The starting design is a nanobody directed at an archaeal antibiotic biosynthesis monooxygenase. Its CDR3 runs alongside a target strand, while CDR1 and CDR2 settle between that strand and the neighbouring helices.

Target sequence: MTITLIATMSIREGMMEDAKKALKEGVPKVLANEPGLLEYSPHTVGGKGNENLIIFYEIYKDQEAQKIHGENQRKFDFMHTFGRYVDRNVPVDFKFCSKIL

Starting nanobody sequence: QVQLVESGGGLVQAGGSLRLSCAVSGRDLDPIFQGWFRQAPGKEREFVATIVVGFGLDLYADSVKGRFTISRDTAKNMVFLQMNSLKIEDTALYYCAVGAREGSGTSPDESSFRYWGQGTQVTVSS

Co-folded model of the target and the binder:
Amino acid sequence: MTITLIATMSIREGMMEDAKKALKEGVPKVLANEPGLLEYSPHTVGGKGNENLIIFYEIYKDQEAQKIHGENQRKFDFMHTFGRYVDRNVPVDFKFCSKIL
Amino acid sequence: QVQLVESGGGLVQAGGSLRLSCAVSGRDLDPIFQGWFRQAPGKEREFVATIVVGFGLDLYADSVKGRFTISRDTAKNMVFLQMNSLKIEDTALYYCAVGAREGSGTSPDESSFRYWGQGTQVTVSS
């Protein structure tokens, strides 16, 4: 059974271009190294007031793939680099979801 | 079965330092939130700090920013809280807490933390 995660976080004022650069470099490496990670796509959010938001849309093949992803991120600098741009004064939201179809 | 065991509490003078440790054991669980709460006598339990696993983040309550540092040892499944420049107001029972890799949550909401330790007492004297 696949596992879907939607996570929302805010980027520090003035840091969005740096955050995008870090994601553009790091996300393909994650996907290349994690065959069980079926979807790993950060998105910007449209609309007034959402200029600093990034939403991660993630689909894992199973719980083992999810565990592998968490272990890899604890060992790798590129998500640590991205984390430096995150506004730590804004709560991080996450939702684990199930497909209806 | 997930178990959390805190250690490192004690009595310390104001301005001093302590380092709390939390050993996380049990089934193959890698919670998104791994952090610390505290409860002073007669008060509500309050958020102190958390690591957000998978995103390279650590979050802090305003009252502890710049003085406390959260960290983890991934190989040993341990979470630490380095507490510097301690104040009398930091006196509390400190709980290690972790969320699950399921459901939903918003850091630093207490309801997002599913598993809790028994707590370790920190007492700051003048």

All structures and binding effects described here are predicted by computer, not measured in a laboratory. Numbering is sequential along each chain and follows no antibody scheme.

In CDR3, G103, G105 and S107 form backbone hydrogen bonds with target F96, F94 and V92, respectively. I32 and F33 of CDR1 rest on target F94, and F55 of CDR2 reaches target L5, A7, M9 and F56. Nanobody D30 forms a salt bridge with the helical target residue R74. Each design is compared with the parent, meaning the best design up to that point.

The first replacement is G105->K, at the CDR3 glycine that pairs with the backbone of target F94. The modelled interaction gets stronger, and this design becomes the parent. K105 keeps the backbone bond without adding a contact of its own. Elsewhere, nanobody V52 and F55 now meet target F94, F33 reaches target V92, and F55 leaves target A7. Giving up a flexible glycine may help hold CDR3 in an extended shape.

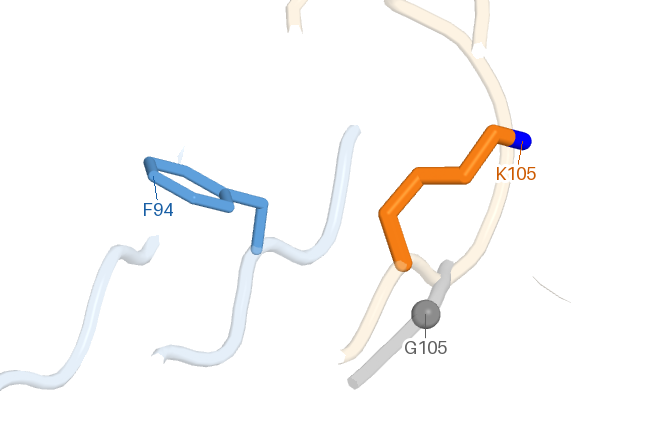
G105->K beside target F94, with the old side chain gray, the new one orange and target residues blue. In every panel, a dashed line is a polar contact in that particular model; the text follows the consensus of the predictions, so the two can differ.

In CDR1, I32->L alters a residue lying against target F94 and F96. The result is a stronger modelled interaction, so the leucine is carried forward. L32 touches only F94 in this model, and the contacts do not explain the gain. Branching farther from the backbone may give an easier fit against the ring.

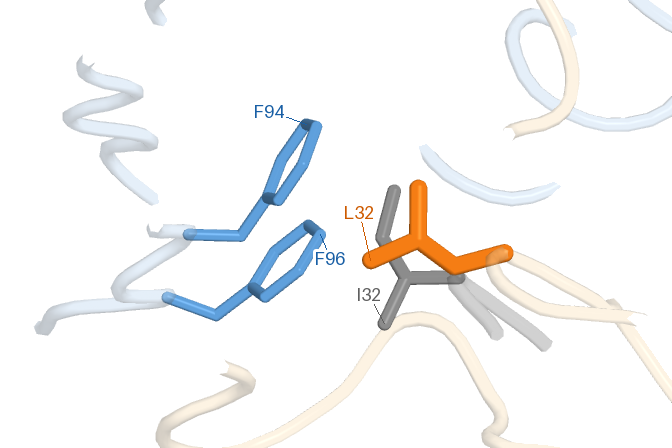
I32->L with target F94 and F96.

Next comes R101->F in CDR3. The arginine hydrogen-bonds to target Y60 and Q73, makes a backbone hydrogen bond to Q66 and leans on F96. With phenylalanine the modelled interaction gets much weaker, and the parent stays. No reliable binding pose emerges. A rigid, nonpolar ring probably suits these polar surroundings less well than a flexible chain with hydrogen-bond donors.

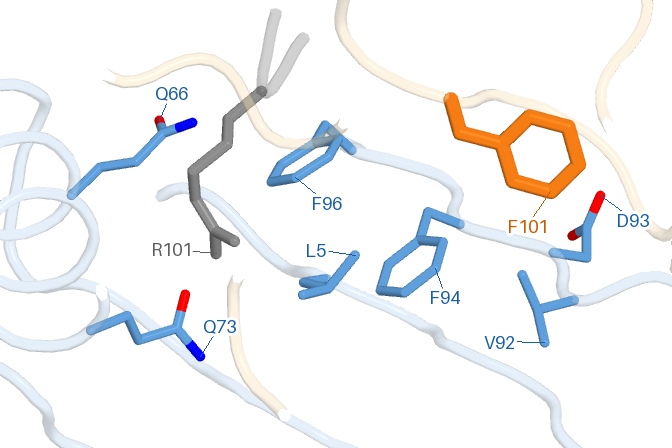
R101->F laid onto the parent's pose, with target residues including Q66, Q73 and F96.

L29->Y/G54->E combines a CDR1 leucine that grazes target R74 with a CDR2 glycine in light contact with target Q73, D77 and M79. Together they strengthen the modelled interaction, and both enter the parent. Y29 finds no lasting partner, whereas E54 hydrogen-bonds to target H69 and lies against H69, Q73 and F94, despite the like charge of target E58 nearby. Nanobody F55 gains a backbone bond to Q73, while R101 loses its bond to Y60. The glutamate plausibly fills vacant space, although this design cannot separate the two replacements.

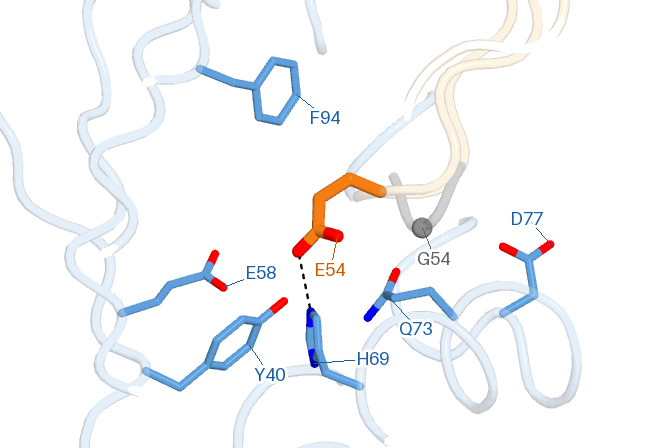
G54->E among target Y40, E58, H69, Q73, D77 and F94.

E54->D/L57->S shortens the acid that reaches target H69 and makes polar a CDR2 leucine resting on target G83 and V86. Here the modelled interaction weakens sharply, and the pair is dropped. The complex has no dependable pose. Aspartate may fall short of H69, serine may leave a nonpolar patch uncovered, or both.

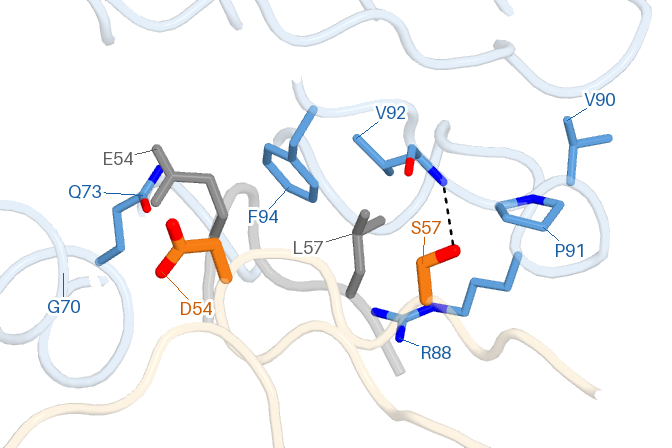
E54->D/L57->S with target residues including G70, Q73, R88 and F94.

E102->G removes a CDR3 side chain that only brushes target F96. The modelled interaction becomes far weaker, leaving the parent unchanged. G102 has no stable contact, and its neighbours suffer: G103 loses its backbone bond to target F96, and S104 its bond to target K95. The F55 bond to target Q73 also goes. Glycine may loosen the loop, which suggests that a residue can matter while hardly touching the target.

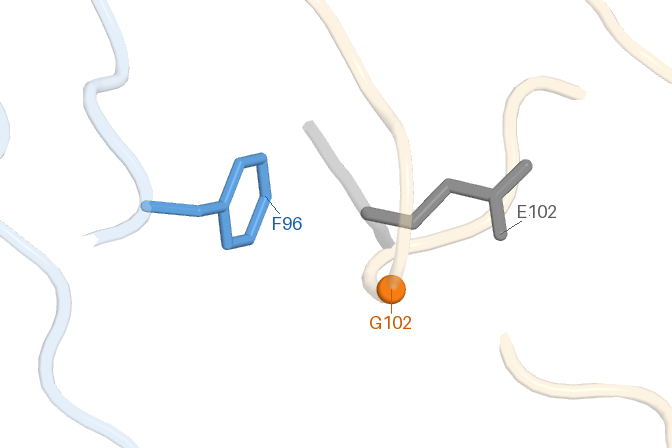
E102->G near target F96.

With E54->R, a longer, positive side chain replaces the glutamate that bonds to target H69 and sits close to target E58. A much weaker modelled interaction follows, so glutamate stays. Although arginine might be expected to pair with E58, no convincing pose is found. It may be too bulky for the space, and it cannot take over glutamate's role as a hydrogen-bond acceptor.

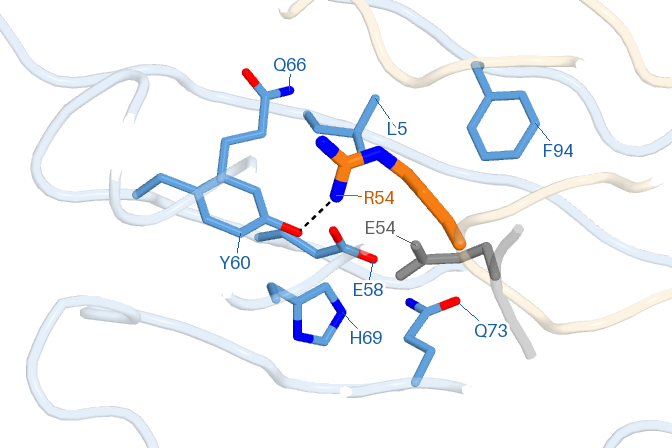
E54->R with target residues including E58, Y60, H69, Q73 and F94.

V52->F/D58->I changes two CDR2 residues: the valine touches target F94, and the aspartate makes a backbone hydrogen bond with target R88. This design has a far weaker modelled interaction and is set aside. The nanobody shifts, with F52 still on F94 and I58 now against target H80. Nanobody F33 and E54 lose F94, and V53 loses target R74. The large ring may crowd its neighbours, or removing an acid beside R88 may free that end of the loop.

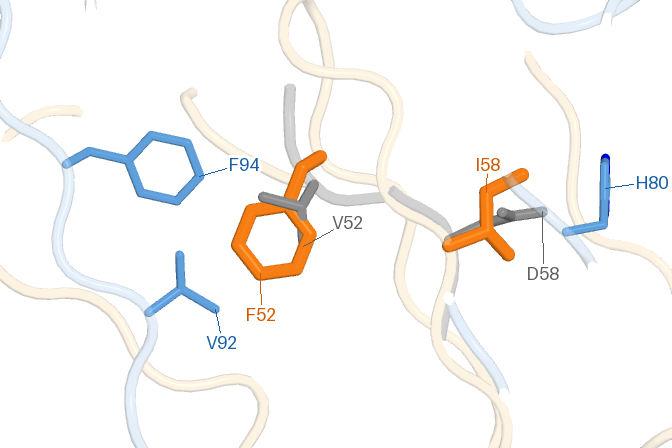
V52->F/D58->I with target H80, V92 and F94, the parent laid onto the new pose.

E54->S/E102->L replaces both the CDR2 glutamate at target H69, Q73 and F94 and the CDR3 glutamate at the edge of target F96. The modelled interaction again gets much weaker, and neither replacement is kept. The pose is too uncertain to read contacts from. Serine probably lacks glutamate's reach, but the leucine could also be responsible.

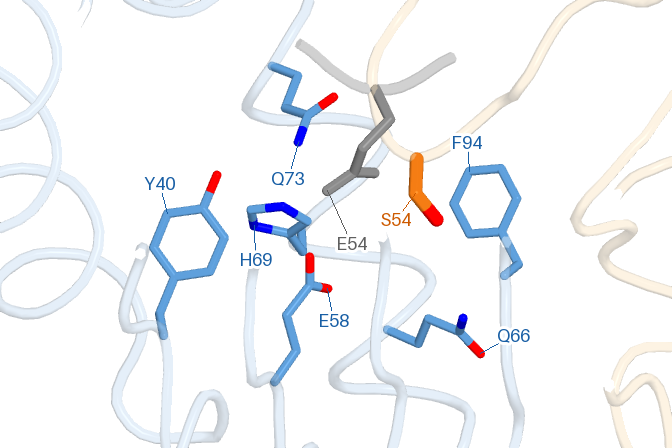
E54->S among target Y40, E58, Q66, H69, Q73 and F94.

In P31->I/G103->E, the CDR1 proline lies against target R74 and the CDR3 glycine pairs with the backbone of target F96. The pair greatly weakens the modelled interaction and is discarded. Neither new residue holds a contact, and nanobody S104, T106 and S107 lose their hydrogen bonds to target K95, D93 and V92. Position 103 may need glycine's small size or backbone freedom to keep the strands aligned, though losing the proline may contribute.

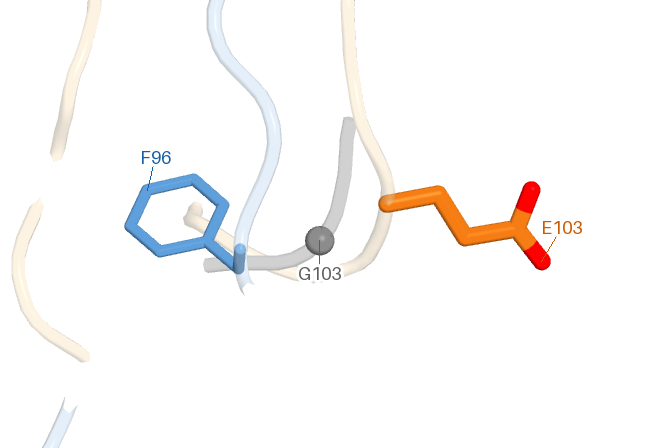
G103->E near target F96.

V52->I/P108->F slightly enlarges the CDR2 valine on target F94 and replaces a CDR3 proline that has no persistent contact in the parent. The modelled interaction gets stronger, making this the new parent. I52 covers target V92 as well as F94, F108 lies on target N89 and P91, and nanobody L57 regains contact with target R88. Both replacements appear to extend the packing toward the target loop that leads into the strand, and either could account for the gain.

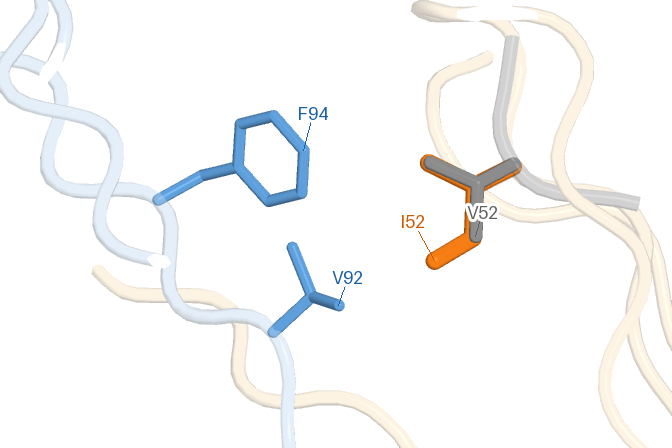
V52->I with target V92 and F94.

E102->G is now applied to this parent, where the glutamate still only skims target F96. The modelled interaction gets weaker, though less drastically than before, and E102 remains. The glycine stays in faint contact with F96, but the D30 salt bridge to target R74 disappears, as do the contacts of E54 with target Q73 and L57 with target R88. Such distant losses again suggest an indirect effect on how the loops sit.

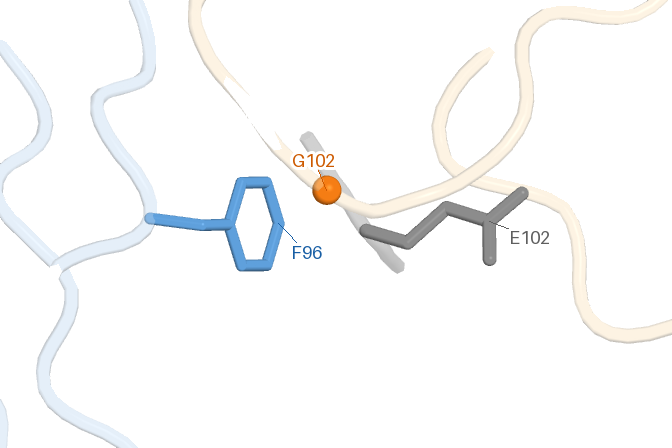
E102->G beside target F96.

D30->N/S104->N neutralizes the CDR1 partner of target R74 and enlarges the CDR3 serine that hydrogen-bonds to target K95. The outcome is a much weaker modelled interaction, so the parent stands. N30 touches target K67 instead of R74, and N104 rests on K95 without the hydrogen bond. Nanobody V53 leaves R74, and E54 trades its bond to target H69 for one to Y60. Either lost polar link could be the cause.

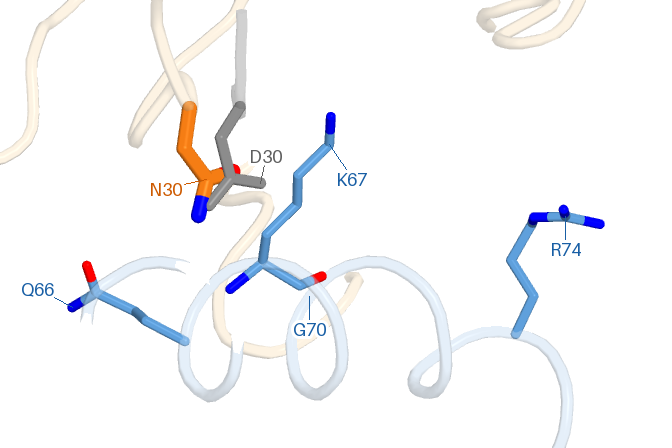
D30->N with target Q66, K67, G70 and R74.

R101->F is tried on the current parent, whose arginine contacts target Q66 and F96 and makes a backbone hydrogen bond to Q66. Once more the modelled interaction weakens greatly, and arginine is retained. F101 lies against target Q63, Q66 and F96, but the hydrogen bond is gone. So are the D30 salt bridge and the contact of L32 with target F96. Accommodating the ring seems to displace the nanobody from other partners.

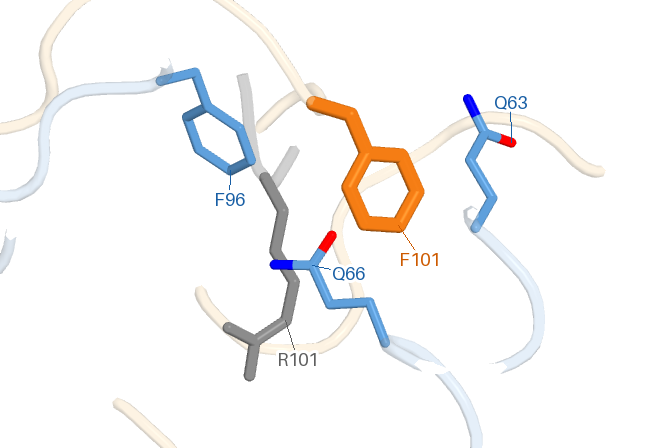
R101->F with target Q63, Q66 and F96, the parent laid onto the new pose.

D30->N/K105->A removes the charge facing target R74 and trims the lysine whose backbone pairs with target F94. This weakens the modelled interaction, and the pair is not adopted. A105 preserves the backbone bond, so that pairing does not appear to need lysine. N30 again moves to target K67, while V53 loses target R74 and E54 loses its bond to target H69. The recurring pattern points toward position 30.

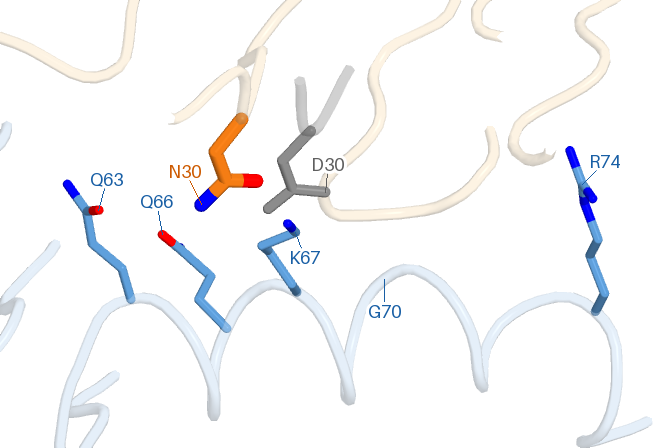
D30->N with target Q63, Q66, K67, G70 and R74.

D30->N on its own changes only the aspartate that forms the salt bridge with target R74. The modelled interaction gets much weaker, so D30 stays. N30 contacts target K67, V53 leaves R74, and both E54 and F55 lose their hold on target Q73. Because asparagine is close to aspartate in size, the charge is probably what secures this side of the interface. The contacts do not explain why the loss is milder alongside K105->A.

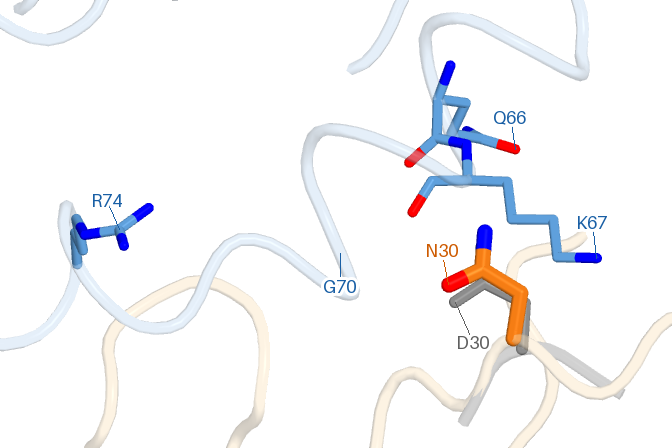
D30->N alone, with target Q66, K67, G70 and R74.

The best design overall carries L29->Y/I32->L/V52->I/G54->E/G105->K/P108->F. Its modelled interaction is far stronger than that of the starting design, and its interface is predicted with confidence.

Final nanobody sequence: QVQLVESGGGLVQAGGSLRLSCAVSGRDYDPLFQGWFRQAPGKEREFVATIIVEFGLDLYADSVKGRFTISRDTAKNMVFLQMNSLKIEDTALYYCAVGAREGSKTSFDESSFRYWGQGTQVTVSS

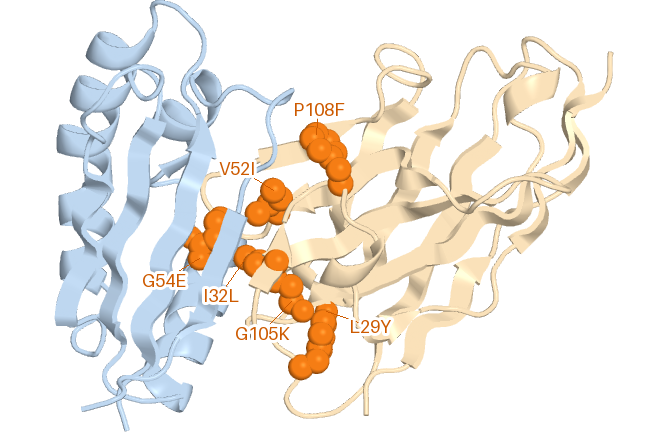
The whole final complex, with the target pale blue, the nanobody pale orange and the side chains that differ from the start as orange spheres.

For this target, the predictions favor a CDR3 that pairs backbone to backbone with target V92, F94 and F96. In the nanobody, that goes with glycine at 103, a non-glycine residue at 105, and small hydroxyl side chains at 104 and 106 for target K95 and D93. They also favor nonpolar cover around target F94 from L32, F33, I52 and F55, with F55 reaching target M9, F56, M79 and F82. Nanobody L57 on target V86 and F108 on target P91 extend that cover.

Around this core, the models prefer an acid at 30 for target R74, glutamate at 54 for target H69, and arginine at 101 beside target Q66. They also retain D58, which forms a salt bridge with target R88 in the final complex. The clearest things to avoid, each tested alone, are asparagine at 30, arginine at 54, phenylalanine at 101 and glycine at 102. Shorter side chains at 54, serine at 57, phenylalanine at 52 and glutamate at 103 also look unfavorable, though each appears only alongside another replacement.